Q: What is the target, and where is the site?

A: It is a STAS domain-containing protein. The site spans a loop bearing Leu23 and Arg24, a stretch from Phe58 to Ser62 that runs into a helix, and a helix carrying Val93 and Ala96. Every structure and binding outcome discussed here is computed rather than measured.

Q: Here is the target sequence: MLKPSVQVHKVDDHLLAEFWDCLRLDPAPTLELREIYDRHVKEGGAPCVVIDLGGVGFAGSSALGNFVALQRSARQNGGRVVFCHVDPTVAEVFRASKLDKLFEFVADRDAAAAAVRRGEAPAPAEPESAPPRPAGPTPGGLSRLRRKRSGPESD

And here is the starting minibinder: SRREVAREVLRRYRAFLEELKREFRREARERGVSRRDVARYYVRGLKKAQELAEEYDVDEELLRAMFALGDEFLSFLMEVAAQ

Folding the sequences together gives this model.
């Protein structure tokens, strides 16, 4: 029983997702998370989710696409998606996919819960002073860079 | 046509990834490869996917097909590095 999986917990004002045996994030656990999130919001639950990537060493391309879809759903419902425990290698994948500007990253679950309670932008991310993005796509960028190349076109 | 664009994009992406696979196998054989090497090669593949998606203004269906190739590529890199 060592299949990659997602466990989703309902806590005070958000869902908390954690991944088991996911050295690499596969599309199935991230699709399941999206389905759980959508159902949760449809039932009147708070539209925020904290995604704990502890133990995740790589994020597959399909999993990244599923996170973009989840972020879009959260925005439409007035909620937030906050990532924590993101390994530097995974963070670079987000940056290379130009998704680093779409998502909110904090150090741990406590910081994520605090960010959710503020109900707006994740101000704490600013102190990181991380280089803005050597390769940041637009929202939906990896899935479709309305830009034709890595050049200046944006969207 | 849209079908022709899809075939060309996937052909170019697949060919690029095959070149990276050969290079990675050689590196693994000659000096060994680490988790950092896996990440570096994976990022090169992602950047190529971005370039192609931007160049051809790919639609969502084609992008999902490219994601599948990217997932297979990551699996390859991880398997080689684990040997």
């Amino acid at each position: 029983m060592l299949k990659p999986s997602v466990q989703v917990h309902k806590v005070d004002d958000h869902l908390l997702a954690e991944f088991w045996d996911c050295l690499r994030l596969d599309p199935a656990p991230t699709l399941e998370l999206r389905e759980i999130y959508d159902r949760h919001v449809k039932e009147g639950g708070a539209p925020c989710v904290v995604i704990d990537l502890g133990g995740v060493g790589f994020a597959g391309s399909s999993a990244l696409g599923n996170f973009v879809a989840l972020q879009r759903s959260a925005r439409q419902n007035g909620g937030r998606v906050v990532f924590c425990h993101v390994d530097p290698t995974v963070a670079e994948v987000f940056r290379a996919s130009k998704l680093d500007k779409l998502f909110e990253f904090v150090a741990d679950r406590d910081a994520a819960a605090a960010a959710v309670r503020r109900g707006e932008a994740p101000a704490p991310a600013e102190p990181e002073s991380a280089p803005p993005r050597p390769a940041g796509p637009t929202p939906g960028g990896l899935s479709r860079l309305r830009r034709k190349r890595s050049g200046p076109e944006s969207d | 046509s849209r079908r022709e664009v899809a075939r060309e994009v996937l052909r170019r992406y697949r060919a690029f990834l095959e070149e990276l696979k050969r290079e990675f196998r050689r590196e693994a054989r000659e000096r060994g490869v680490s988790r950092r090497d896996v990440a570096r090669y994976y990022v090169r593949g992602l950047k190529k996917a971005q370039e192609l998606a931007e160049e051809y203004d790919v639609d969502e269906e084609l992008l999902r097909a490219m994601f599948a190739l990217g997932d297979e590529f990551l699996s390859f890199l991880m398997e080689v590095a684990a040997q």

The first variant puts Y42W and D71L into the binder. What do the old residues touch?

A: Tyr42, on binder helix 2, hydrogen-bonds to the target's Ala59 backbone and Ser61, and rests against Gly60 and Val93. Asp71, on helix 3, hydrogen-bonds to target Ser62 and the Ser61 and Ser62 backbone, while its own backbone bonds to Arg24.

Q: Which direction does predicted binding move?

A: Sharply downward, with no reliable bound arrangement. Both substitutions disturb hydrogen bonding, so either could be responsible.

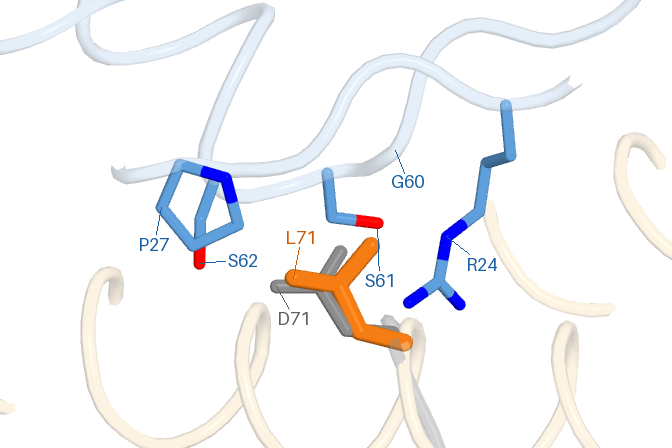
D71L laid onto the earlier pose near target Arg24, Ser61 and Ser62, with the old side chain gray, the new one orange and target residues blue. Only one of the repeated predictions is pictured each time, with dashes for its possible hydrogen bonds; only those that persist from model to model count as bonds in the text.

Q: What's the predicted outcome of D71L alone, at that same contact with the target serines?

A: A large reduction, again without a credible complex. Leucine cannot accept hydrogen bonds, so it probably leaves the serines' backbone NH groups without a partner.

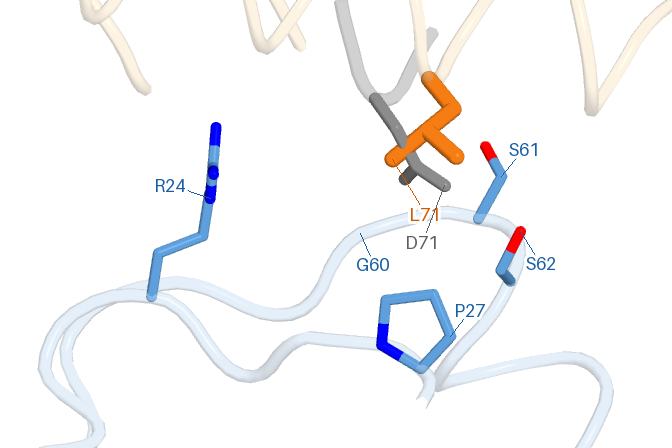
D71L beside target Arg24, Ser61 and Ser62.

Q: Binder Phe67, on helix 3, lies against target Ser61, Ser62 and Leu142. Does predicted binding survive F67D intact?

A: Yes, and it improves greatly, making this the running best. Asp67 keeps the serines and leaves Leu142. The binder resettles, bringing its Val43, Leu46 and Lys47 against target Glu92, Val93 and Ala96, respectively. A smaller, polar residue may suit the serines and let helix 2 sit closer.

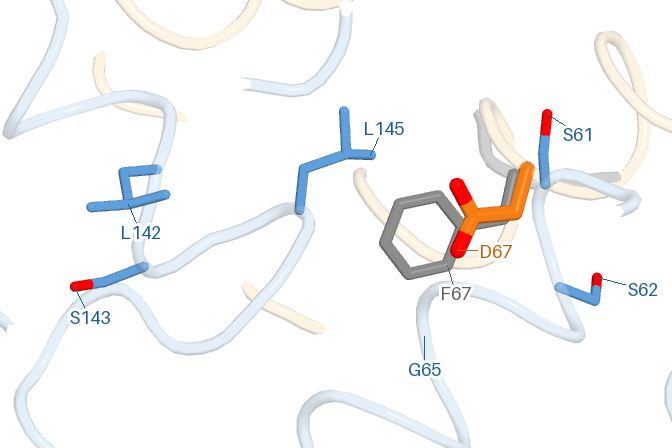
F67D with target Ser61, Ser62 and Leu142.

Q: On that design, Y42H and D71F replace the binder's hydrogen-bonding partners for target Ala59, Ser61 and Ser62. Which way does modelled binding move?

A: Far downward, and no dependable pose emerges. Histidine has less reach than tyrosine and phenylalanine lacks a carboxylate, but their effects cannot be separated.

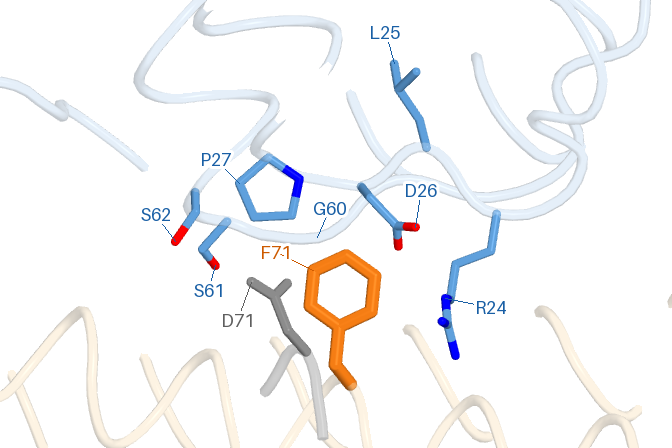
D71F near target Arg24, Ser61 and Ser62.

Q: On helix 2, binder Arg35 now touches target Phe58, while Glu54 has no consistent partner. What's the computed outcome of R35K with E54T?

A: A large reduction. Lys35 contacts target Gly57, Phe58 and Thr89 and forms a salt bridge with Asp87, while Thr54 stays unengaged. The binder shifts, however, and its Val43 and Leu46 leave target Glu92 and Val93, which may outweigh the gains.

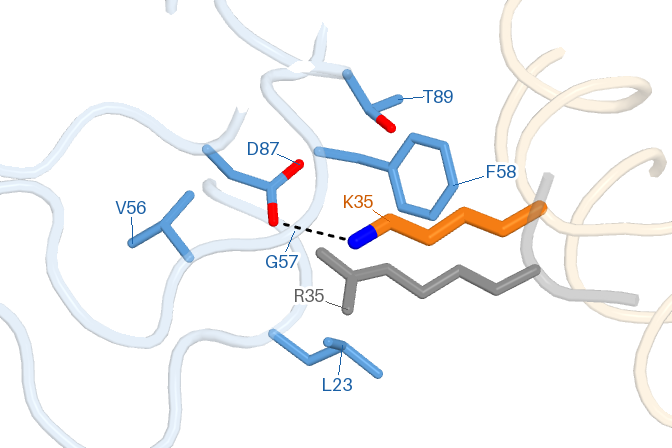
R35K among target Gly57, Phe58, Asp87 and Thr89.

Q: Binder Leu74, on helix 3, nestles against target Arg24 and Phe58. Does predicted binding survive L74F?

A: No, it weakens severely, and the binder finds no convincing placement. The rigid ring is probably too bulky for a space that leucine fits.

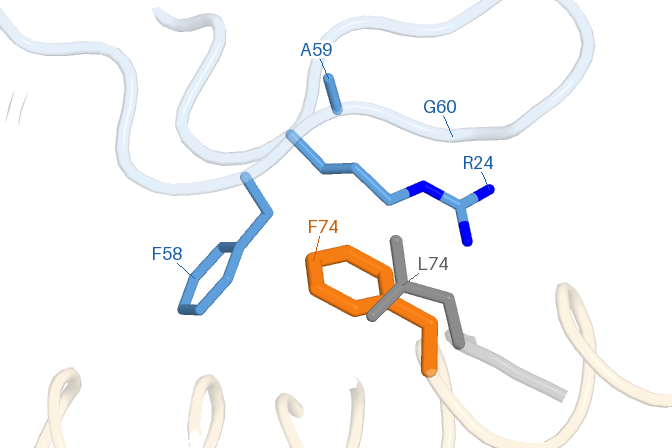
L74F beside target Arg24 and Phe58.

Q: Which direction does predicted binding move with R35K alone, replacing the arginine against target Phe58?

A: Steeply downward, so the loss does not require E54T. Lys35 again reaches target Gly57, Phe58, Thr89 and Asp87, while binder Val43, Leu46 and Lys47 lose their contacts. The new salt bridge seems to come with a poorer seating of helix 2.

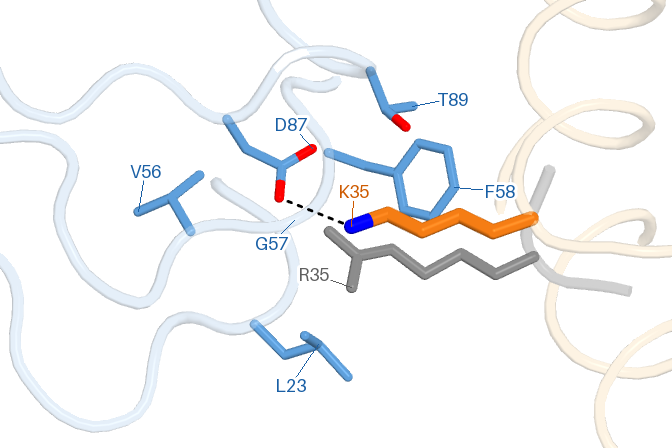
R35K with target Phe58, Asp87 and Thr89.

Q: Binder Val43 touches target Glu92 and Ala96, and Asp67 touches Ser61 and Ser62. What's the predicted outcome of V43I with D67N?

A: An improvement, and the pair enters the running best. Both keep their partners, although binder Leu46 and Lys47 lose target Val93 and Ala96 as the pose moves. Isoleucine adds nonpolar surface and asparagine stays polar without a charge. Either might help, but the contacts do not explain the gain.

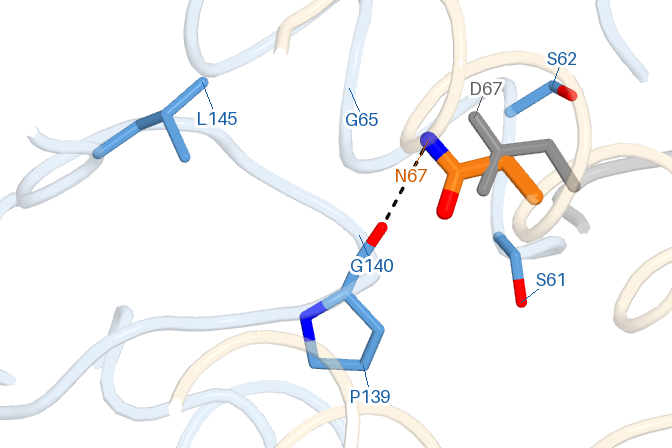
D67N beside target Ser61 and Ser62.

Q: Binder Val58 sits in a loop with no lasting target contact, and Leu74 meets target Arg24 and Phe58. Does modelled binding withstand V58L with L74F?

A: No, it weakens greatly, leaving no trustworthy pose. L74F did the same alone, so this says little about V58L.

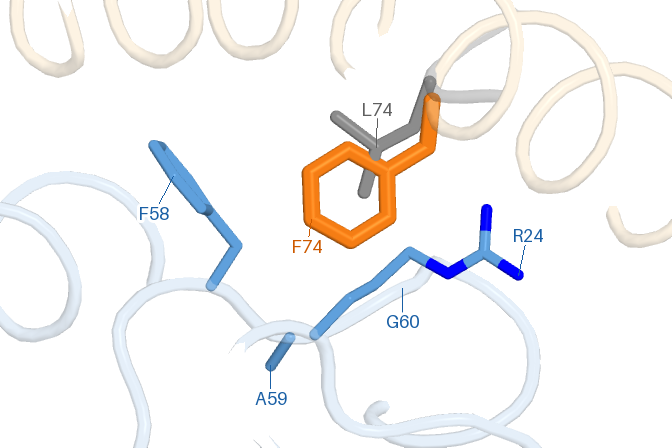
L74F near target Arg24, Phe58 and Ala59.

Q: Binder Tyr42 bonds to target Ala59 and Ser61, and Gly70, on helix 3, only grazes Ser61. Where does predicted binding go with Y42N and G70Y?

A: Far downward, with no reliable complex. Asparagine may be too short to replace tyrosine, and a ring at position 70 may crowd the serine. Neither is isolated here.

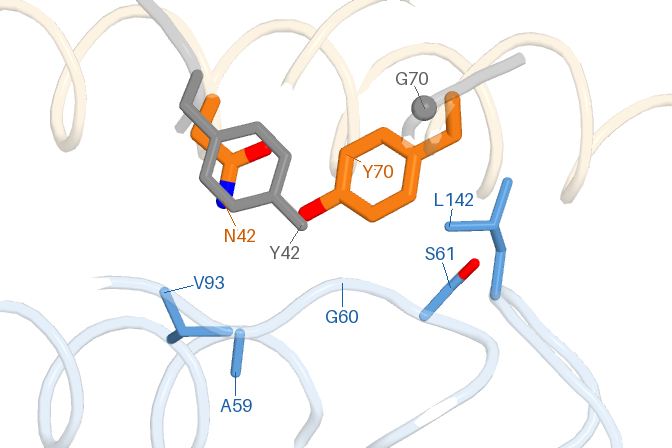
Y42N and G70Y around target Ala59, Gly60, Ser61 and Val93.

Q: Binder Gln50, on helix 2, hydrogen-bonds to the target's Ala96 backbone and touches Ser97. What's the expected outcome of Q50N?

A: No meaningful shift, so glutamine stays. The pose adjusts, and Asn50 loses Ser97 but keeps the hydrogen bond, suggesting that either amide can serve.

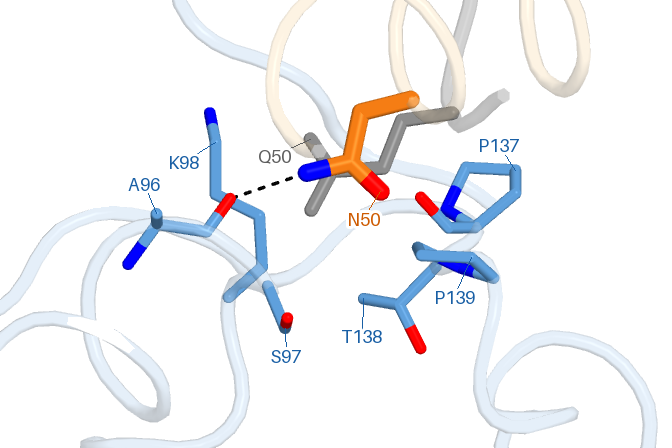
Q50N near target Ala96, Ser97 and Lys98.

Q: Binder Asn67 and Asp71 both meet target Ser61 and Ser62. Does computed binding survive N67S with D71Y?

A: No, it weakens drastically, and no credible pose remains. That fits the other losses of Asp71, though the contribution of N67S is unknown.

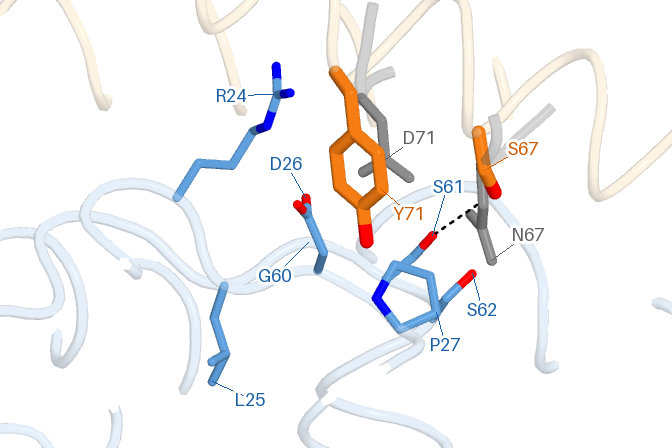
D71Y and N67S by target Arg24, Ser61 and Ser62.

Q: Binder Met78, on helix 3, rests on target Arg24 and Phe58. Which direction does predicted binding move with M78F?

A: Upward, and this becomes the running best. Phe78 keeps both partners, and its flat ring plausibly suits their arginine and aromatic side chains. As the pose shifts, binder Ala39 gains target Phe58, Leu46 and Lys47 regain Val93 and Ala96, and Ile43 leaves Ala96.

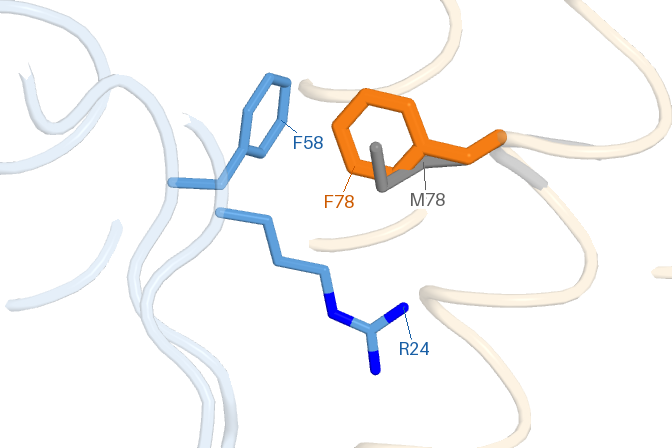
M78F with target Arg24 and Phe58, the old binder laid onto the new pose.

Q: Binder Glu55, on helix 2, has no regular target partner. What's the modelled outcome of E55R?

A: No real change, and it is not kept. The pose moves, but Arg55 also finds no steady partner, which probably explains why reversing the charge matters little.

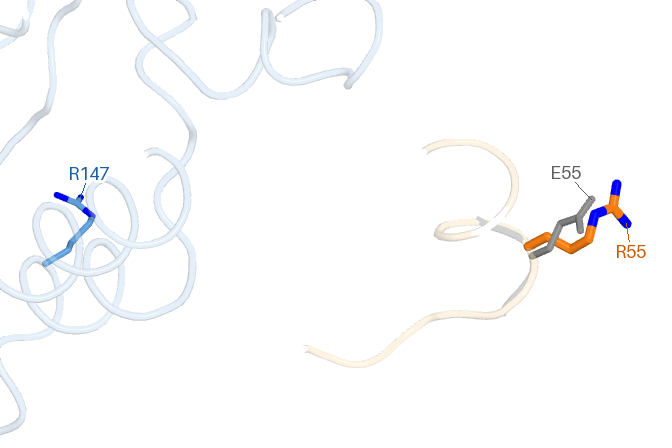
E55R with target Arg147.

Q: Binder Ala68, on helix 3, just brushes target Ser62. Does predicted binding survive A68V?

A: Yes, intact but no better, so alanine stays. Despite a shift in pose, valine also only skims Ser62, apparently adding little useful surface.

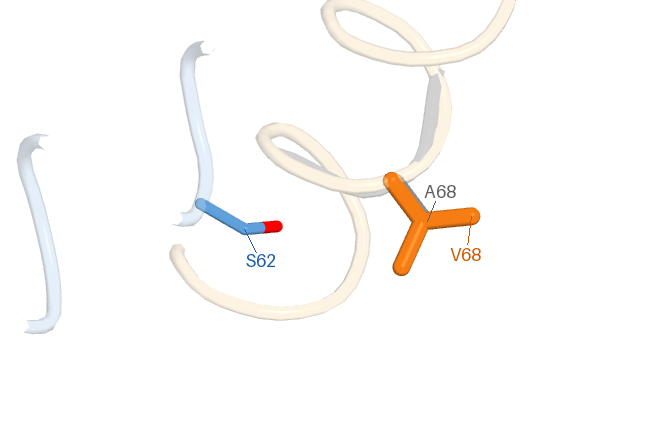
A68V beside target Ser62, the old binder laid onto the new pose.

Q: Binder Ser75, on helix 3, hydrogen-bonds to target Arg24. Which way does computed binding move with S75W?

A: Nowhere; it stays about flat, and serine is retained. Trp75 lies against Arg24, and the shifted pose brings binder Gln50 to target Pro139 and Phe78 to Leu23. The added packing may simply offset the lost hydrogen bond.

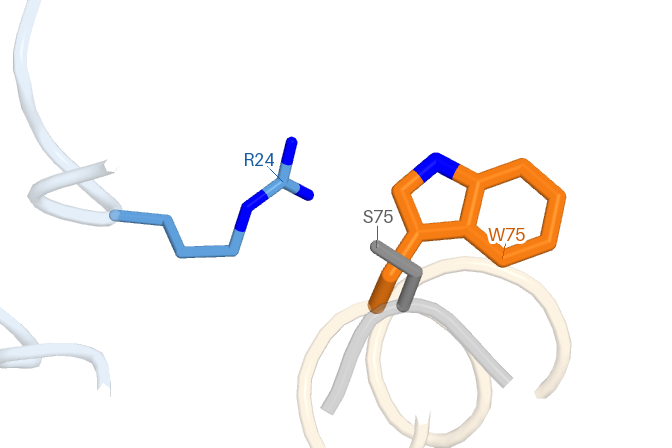
S75W next to target Arg24.

Q: Binder Tyr42 bonds to target Ala59 and Ser61 and also lies against Gly60 and Val93. What's the predicted outcome of Y42R alone?

A: A large reduction, with no dependable placement. Arginine can donate hydrogen bonds, but its flexible, charged side chain probably cannot reproduce tyrosine's combination of ring packing and a well-placed hydroxyl.

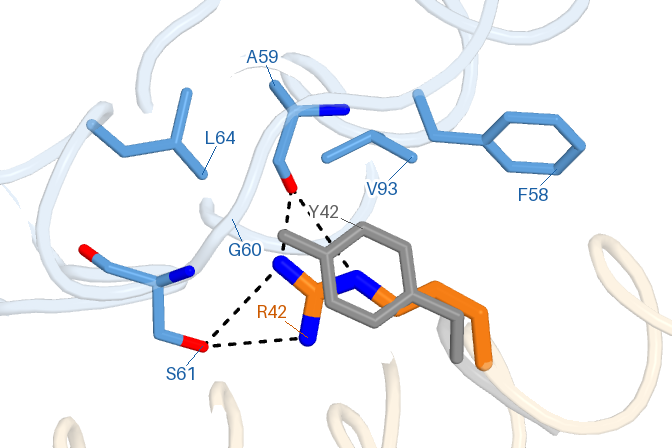
Y42R among target Ala59, Gly60, Ser61 and Val93.

Q: Binder Arg12, on helix 1, makes no persistent target contact. Does predicted binding survive R12K?

A: Yes, essentially unchanged, and it is not carried forward. The pose shifts, but Lys12 keeps the charge and stays unengaged, so little effect would be expected.

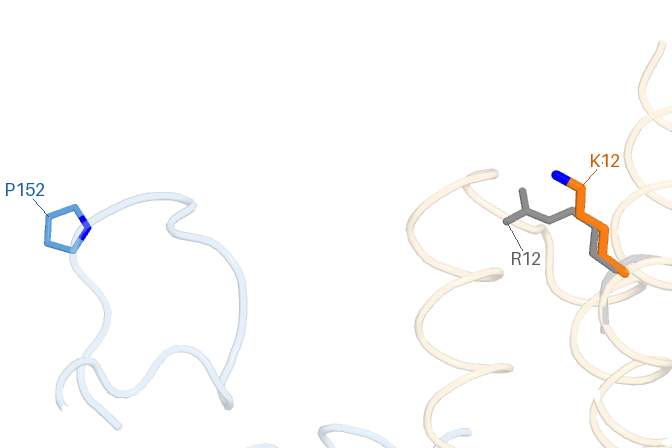
R12K with target Pro152.

Q: Which design is best overall?

A: The one carrying V43I, M78F and Asn67, reached through F67D and then D67N. It has a confidently modelled interface and is predicted to bind far better than the start.

Its sequence is: SRREVAREVLRRYRAFLEELKREFRREARERGVSRRDVARYYIRGLKKAQELAEEYDVDEELLRAMNALGDEFLSFLFEVAAQ

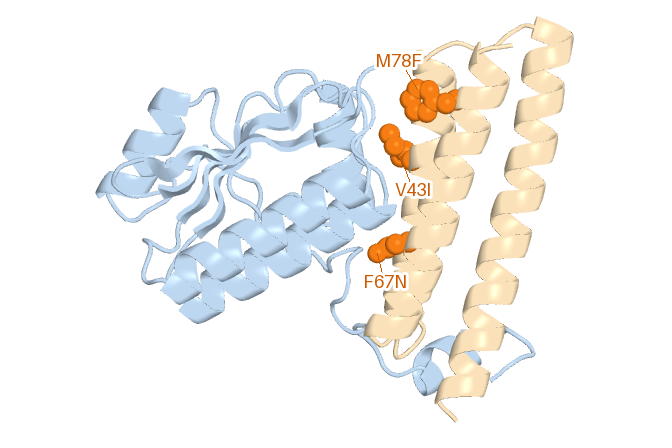
The final complex, with the target pale blue, the binder pale orange and side chains that differ from the start as orange spheres.

Q: What does this target want from a binder?

A: The predictions favor binder Tyr42 and Asp71 hydrogen-bonding to the target's Ala59 to Ser62 stretch, with a modest polar side chain, asparagine or aspartate, at binder position 67. Against target Arg24 and Phe58, they favor leucine at 74 and an aromatic ring at 78. Binder Arg35 also meets Phe58, while Ile43, Leu46 and Lys47 cover target Glu92, Val93 and Ala96. Binder positions 12, 50, 55, 68 and 75 tolerate the substitutions tried, without gain.

The predictions argue against replacing Tyr42 or Asp71, placing phenylalanine at 67 or 74, and swapping Arg35 for lysine, even though that lysine makes a salt bridge.